# A minibinder for a carboxypeptidase-like regulatory domain

The target is a carboxypeptidase-like regulatory domain-containing protein from Pigmentiphaga litoralis.

Target sequence: MKRLLIIAVLLGMSACATAPQPRPSARLPFNDAEYAALPKAGTGIVEGQIFARLRGGAVIKGAGSEIYLNPVTTLSQQWFDEAMKGNEMAGDADPRYLAAGRTAFADADGRFKFDQLPPGDYYVTGMIQWEAPTQFGVARQGGRVINKVTAENGKTANVLLGW

Starting binder, the first template: QRSLRFERVYRRVFRLVRRFRLREGRASAEELDADIEQAYQQLREAAGPPDAQAYFLYFLQSSFSPEVKERFKEYFRKKFF

Computed backbone of the complex, before any changes:
Amino acid sequence: MKRLLIIAVLLGMSACATAPQPRPSARLPFNDAEYAALPKAGTGIVEGQIFARLRGGAVIKGAGSEIYLNPVTTLSQQWFDEAMKGNEMAGDADPRYLAAGRTAFADADGRFKFDQLPPGDYYVTGMIQWEAPTQFGVARQGGRVINKVTAENGKTANVLLGW
Amino acid sequence: QRSLRFERVYRRVFRLVRRFRLREGRASAEELDADIEQAYQQLREAAGPPDAQAYFLYFLQSSFSPEVKERFKEYFRKKFF
Repeated sequence: MKRLLIIAVLLGMSACATAPQPRPSARLPFNDAEYAALPKAGTGIVEGQIFARLRGGAVIKGAGSEIYLNPVTTLSQQWFDEAMKGNEMAGDADPRYLAAGRTAFADADGRFKFDQLPPGDYYVTGMIQWEAPTQFGVARQGGRVINKVTAENGKTANVLLGW
Repeated sequence: QRSLRFERVYRRVFRLVRRFRLREGRASAEELDADIEQAYQQLREAAGPPDAQAYFLYFLQSSFSPEVKERFKEYFRKKFF
């Protein structure tokens, strides 16, 4: 009787070698209590730069890139964990989740700033992109860059969004 | 020596940009949103999710009207955060 259980376990493991492309991950529900508990005001400053360092040493500065800052929560941590795996989120983000975030634009040097931040941890992200020549025209290079930073009242934190 | 997969993705991006330019002044907001969704699904099929998101940024940088660019940004925010 015990011999049949061992065979079933061994047969199950062979299926992992050809996993299909992951389905988008279901979003956690919006948590009213968690978001209500976030600090509402502060004097923290986050400054940074978005850039890519290419092979050969050239630097692309992400001038005009939209930078998004979002408090670390169960929802934004789910987003971060899936993004690091190269996975997608299913459906639309809750408008209240998006409303908790902030947007800034990188200047001509790829520099950005967020001020009056409540104290706490934040994800900071943007898209850095450039075109490289190919025999068939230009090819798009780059992608999403993400980092984490802590804001504290009366302090300036620095963050790099580097590809 | 570039891969044939790379060439197919690039041609698809080019066709999608051209389609948007031809429709820009004539499509309703709902038609544009449907077109944006279809464009992402085609890129995702051709390149996989991480590269498809990078190619989607190409549309944000294209010479489209502010209205079309804003609809791409809204789609991006809703889907990729």

All structures and binding effects described here are computed predictions, not measurements.

## Binder helices 3 and 4

The first variant has lysine in place of Leu57 and glutamate in place of Lys79. By the model, it is far less likely to bind, and it has no reliable pose. In the template, Leu57 rests against the target's Met127 and Gln129, while Lys79 forms a salt bridge with the target's Asp92. One replacement may bury a charge and the other may set two acids together, so either could be responsible.

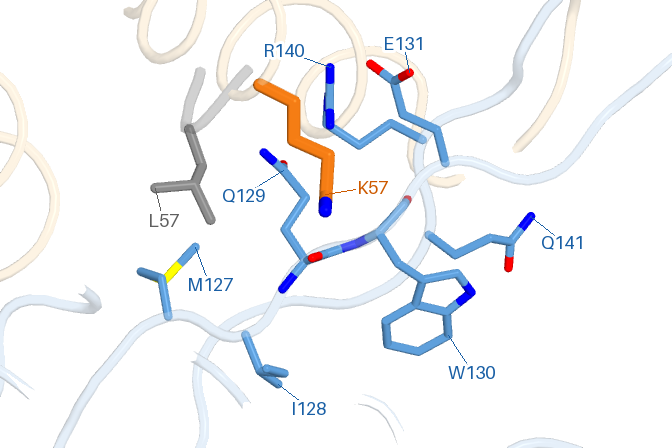
Lysine in place of Leu57, overlaid on the template's pose near target Met127 and Gln129, with the old side chain gray, the new one orange and target residues blue. Throughout, dashed lines are the polar contacts of just the one model drawn; the text goes by what most predictions agree on, which may be fewer bonds.

Tryptophan in place of Tyr55, with glutamate in place of Lys78, makes predicted binding far less likely, again without a dependable pose. The template's Tyr55 lies against target Arg140, and its Lys78 against target Asp92. The larger ring may fit poorly, or the glutamate may repel Asp92.

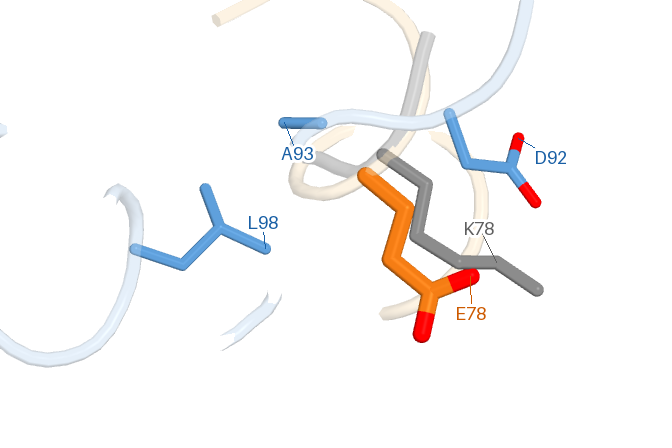
Glutamate in place of Lys78, with target Asp92, Ala93 and Leu98.

With leucine in place of Lys78 alone, the modelled likelihood of binding hardly moves. Leucine still touches target Asp92 and keeps the backbone hydrogen bond with target Ala93, though the one to target Arg27 is lost. A positive charge here seems dispensable in this template, which stays unchanged.

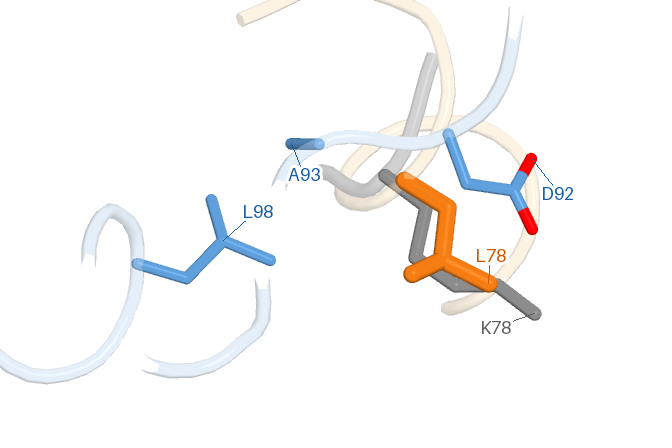
Leucine in place of Lys78, with target Asp92, Ala93 and Leu98.

## The binder's aromatic side chains and their surroundings

Next come glycine in place of Pro49 and phenylalanine in place of Tyr58. The model finds this variant about as likely to bind as the template. Glycine only grazes target Gln21 and Glu88, where proline packed in the loop before helix 3, and the pose shifts. Phenylalanine keeps tyrosine's contact with target Arg140, suggesting that the ring suffices in this setting.

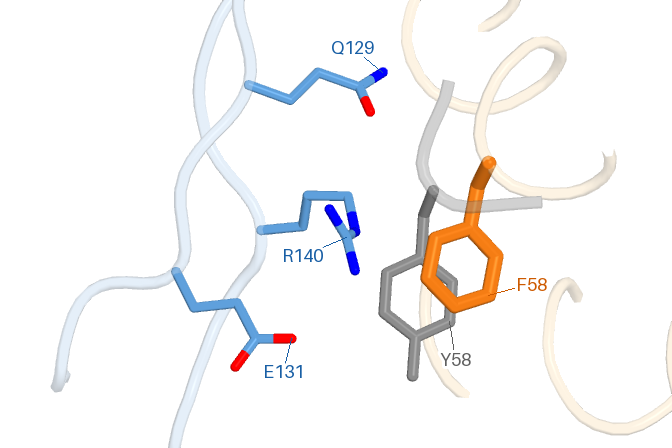
Phenylalanine in place of Tyr58, with target Gln129, Glu131 and Arg140.

Pairing leucine in place of Arg2 with phenylalanine in place of Tyr58 leaves the predicted chance of binding much the same. Neither side chain at binder position 2 contacts the target consistently, and the ring at 58 again lies on target Arg140.

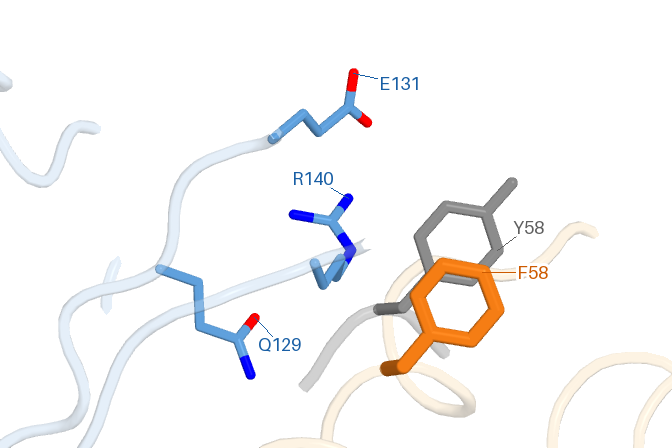
Phenylalanine in place of Tyr58 in the Leu2 variant, with target Gln129, Glu131 and Arg140.

A variant with alanine in place of Glu7 and phenylalanine in place of Tyr55 is, by the model, about equally likely to bind. Alanine gives up Glu7's hydrogen bond to target Gln135 and its packing on target Phe136. Phenylalanine loses Tyr55's steady contact with target Arg140. These contacts apparently contribute little in this template.

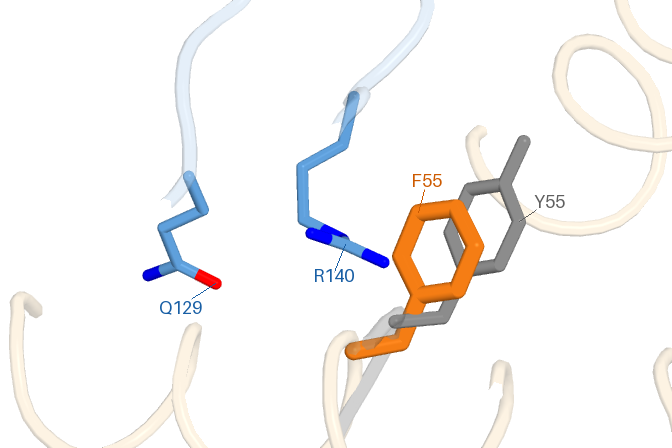
Phenylalanine in place of Tyr55, with target Gln129 and Arg140.

Methionine in place of Phe6, together with phenylalanine in place of Tyr58, makes binding neither clearly more nor less likely in the model. Position 6, in helix 1, trades target Thr134 for target Phe136 in the same loop. Phe58 packs on the target's Leu4 and Ile6 as well as Arg140, without evident benefit. The starting binder remains the template.

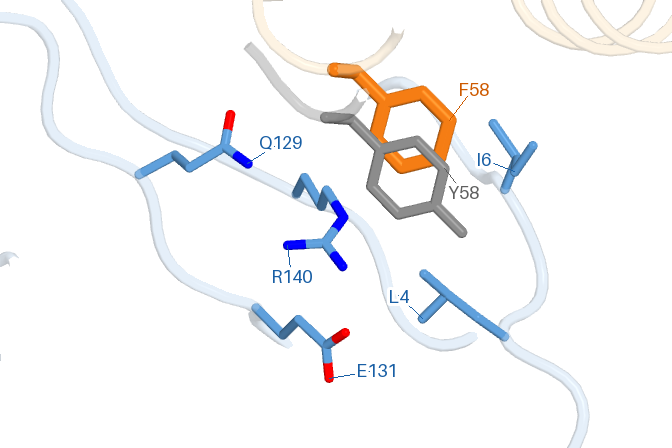
Phenylalanine in place of Tyr58, with target Leu4, Ile6, Gln129, Glu131 and Arg140.

Asparagine in place of Tyr10 and leucine in place of Phe81 give a variant that the model finds more likely to bind, and it becomes the template. Tyr10 packed on target Val138, which asparagine only brushes. At the binder's C terminus, Phe81 packed on the target's Tyr68, Trp79 and Thr125. Leucine keeps the Tyr68 contact and exchanges a backbone hydrogen bond to target Arg27 for bonds to target Trp79 and Tyr97. The smaller side chain may let the terminus settle better, but neither replacement is tested alone.

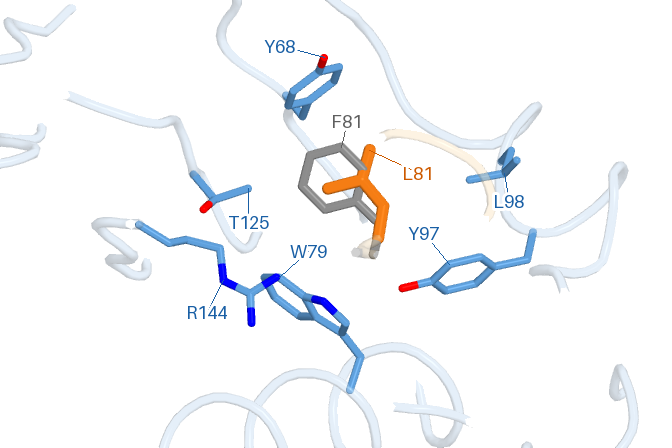
Leucine in place of Phe81, with target Tyr68, Trp79, Tyr97 and Thr125.

## The start of binder helix 3

With leucine in place of Ala46 and arginine in place of Ala54, the modelled chance of binding is essentially unchanged, so the template stays. Position 46, in helix 2, has no lasting target contact either way. Ala54 only skims the target's Met127, Gln129, Gly142 and Gly143, whereas arginine packs on Gly142 in a shifted pose. Extra length alone seems to offer little.

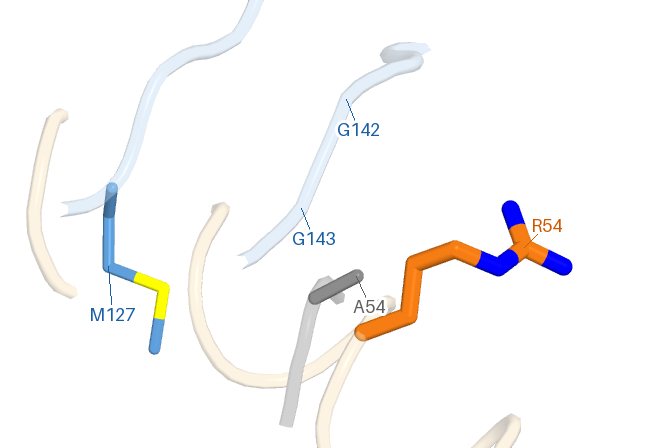
Arginine in place of Ala54, with target Met127, Gly142 and Gly143.

The model rates a variant with leucine in place of both Gln53 and Arg77 as less likely to bind. Leu53 packs on target Met127 and Arg144, which glutamine scarcely reached. In helix 4, Leu77 keeps arginine's contact with target Tyr68 but cannot form its salt bridge to target Glu66. That loss is a plausible cause, although binder Lys73 now pairs with Glu66 and Leu53 could also be responsible.

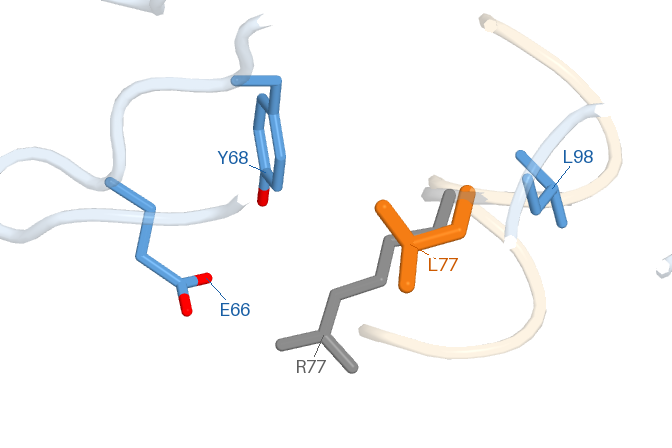
Leucine in place of Arg77, with target Glu66, Tyr68 and Leu98.

Alanine in place of Ser3, with histidine in place of Ala52, makes binding more likely by the model, and both replacements enter the template. Position 3 loses its contact with target Phe136, while histidine donates a hydrogen bond to target Glu88 from a position that had no steady partner. The pose shifts: binder Ala54 meets target Met127, binder Phe80 meets target Tyr68, and binder Lys73 bridges to target Glu66. The gain may come from this repositioning and cannot be assigned to either replacement.

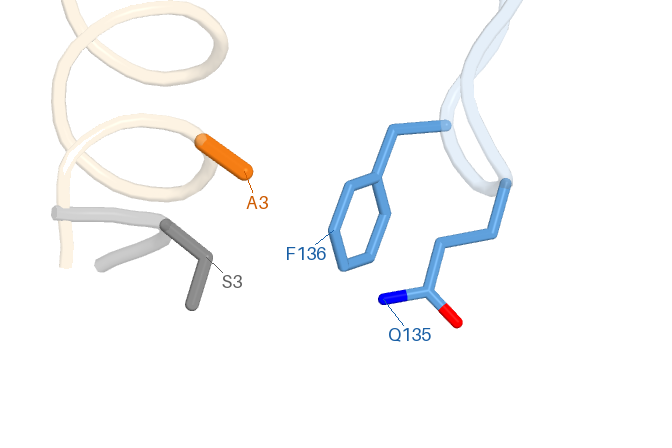
Alanine in place of Ser3, with target Gln135 and Phe136.

Isoleucine in place of Ala54, with nothing else changed, is far more likely to bind according to the model. This variant becomes the template. Alanine touched target Met127 and made a backbone hydrogen bond to target Gln129. Isoleucine keeps Met127, extends its packing to the target's Arg140, Gln141 and Gly142, and makes its backbone hydrogen bond with Arg140 instead. Binder Tyr55 also settles onto Arg140. A compact, branched hydrophobic group probably fills space between the target's strands that alanine leaves open and the long, charged arginine suits less well.

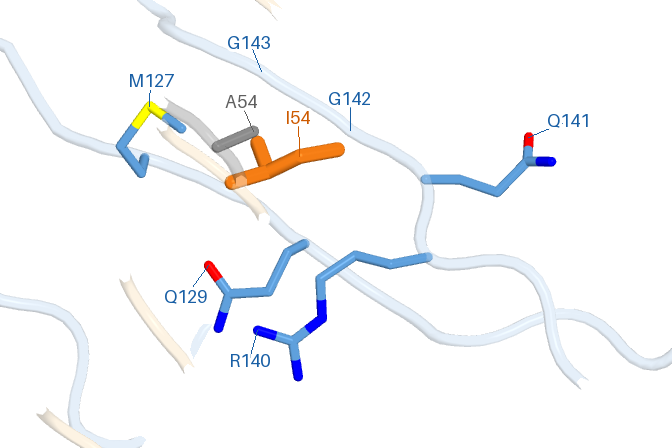
Isoleucine in place of Ala54, with target Met127, Gln129, Arg140, Gln141 and Gly142.

Arginine in place of Tyr55 alone lowers the predicted likelihood of binding. Tyrosine lay against target Arg140, but arginine hardly reaches it, perhaps because the like charges repel. Binder Asn10 also loses a hydrogen bond to the backbone of target Val138, and binder Pro49 leaves target Gln21 and Glu88. Phenylalanine lost the Arg140 contact without cost in the starting template, so the charge may matter more than the missing contact.

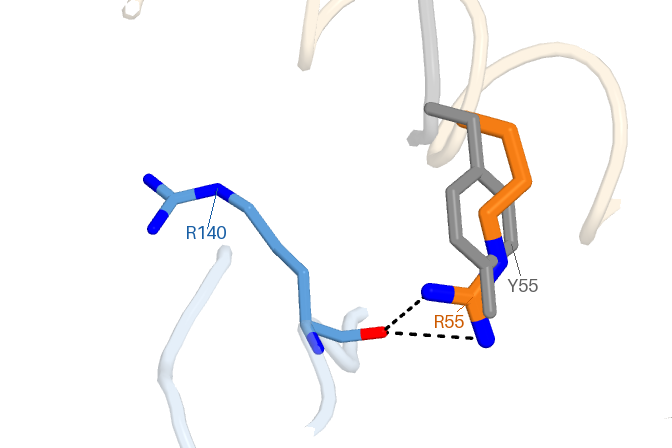
Arginine in place of Tyr55, with target Arg140.

## Binder helix 3 and position 78

Tryptophan in place of Gln53 and isoleucine in place of Lys78 leave the variant far less likely to bind, by the model. In this template, Gln53 hydrogen-bonds to target Arg144 and Lys78 forms a salt bridge with target Asp92. Both interactions vanish, though isoleucine keeps the backbone bonds. Tryptophan packs on target Met127, and binder Ile54 loses that same partner. Since leucine was tolerated at 78 earlier, crowding by tryptophan is a reasonable suspect, but the lost salt bridge could matter too.

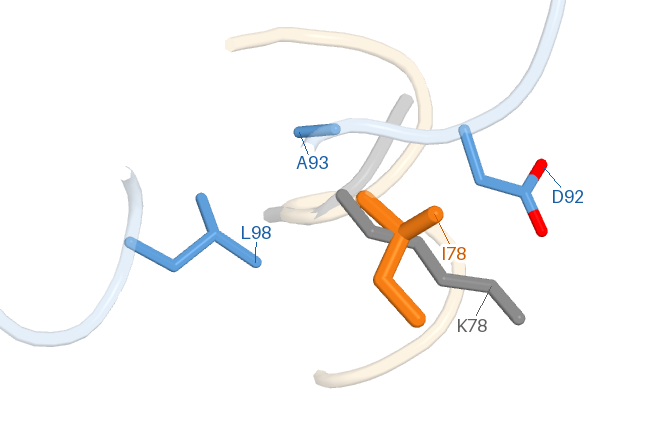
Isoleucine in place of Lys78, with target Asp92, Ala93 and Leu98.

Combining phenylalanine in place of Tyr58 with arginine in place of Lys78 makes modelled binding far less likely. Arginine preserves lysine's contacts. Phenylalanine still packs on target Arg140 but lacks the hydroxyl with which Tyr58 now hydrogen-bonds to target Glu131. Binder Ile54 and Tyr55 also lose contacts with Arg140. The hydroxyl, dispensable in the starting template, may matter in the present pose, though an effect of arginine cannot be excluded.

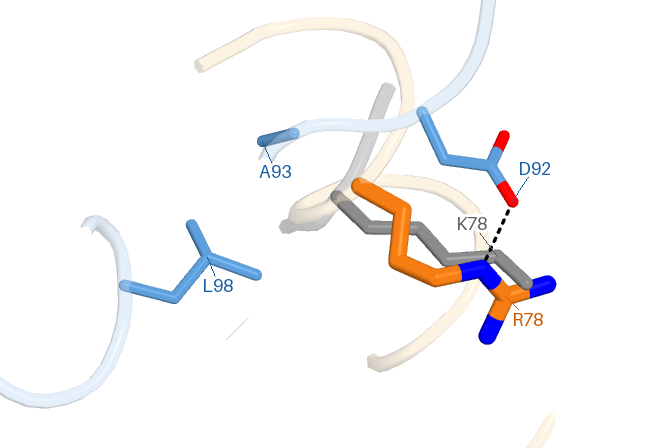
Arginine in place of Lys78, with target Asp92, Ala93 and Leu98.

## The whole interface

The best design is the template carrying Ala3, Asn10, His52, Ile54 and Leu81. The model gives it a confident interface and finds it far more likely to bind than the starting binder.

Final sequence: QRALRFERVNRRVFRLVRRFRLREGRASAEELDADIEQAYQQLREAAGPPDHQIYFLYFLQSSFSPEVKERFKEYFRKKFL

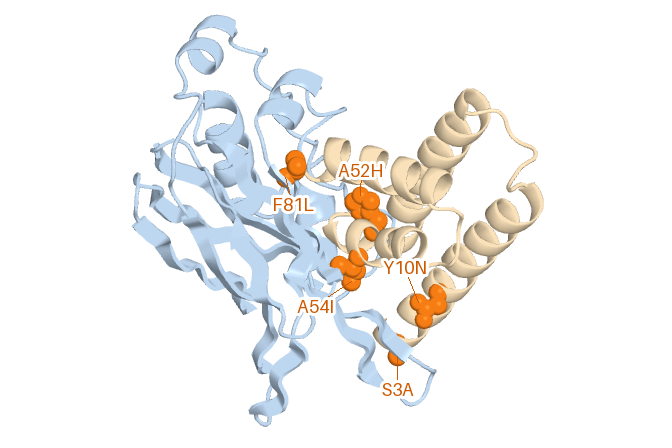
The final complex, with the target pale blue, the binder pale orange and side chains that differ from the start shown as orange spheres.

The predictions favor a helix 3 that fits closely against the target's strands. The firmest evidence is for a branched hydrophobic side chain at binder position 54, spanning target Met127 and Arg140 through Gly142. Around it, the favored design keeps leucine at 57 on target Met127 and Gln129, tyrosines at 55 and 58 on target Arg140, and polar groups at 53 and 58 for target Arg144 and Glu131.

Along helix 4, the predictions favor basic side chains facing the target's acids: binder Lys73 and Arg77 at Glu66, and Lys78 and Lys79 at Asp92. Binder Phe76 and Phe80 pack on target Met127, and Leu81 on target Tyr68 and Leu98. Helix 1 appears more tolerant, and His52's role is uncertain because its bond to target Glu88 does not persist in the final model.

The clearest thing to avoid is arginine at binder position 55, beside target Arg140. Paired replacements also caution against acids at 78 or 79, lysine at 57, hydrophobic bulk at 53, tryptophan at 55 and leucine at 77. With Ile54 present, the predictions favor keeping both Tyr58 and Lys78, since even a conservative pair of replacements there is poorly tolerated.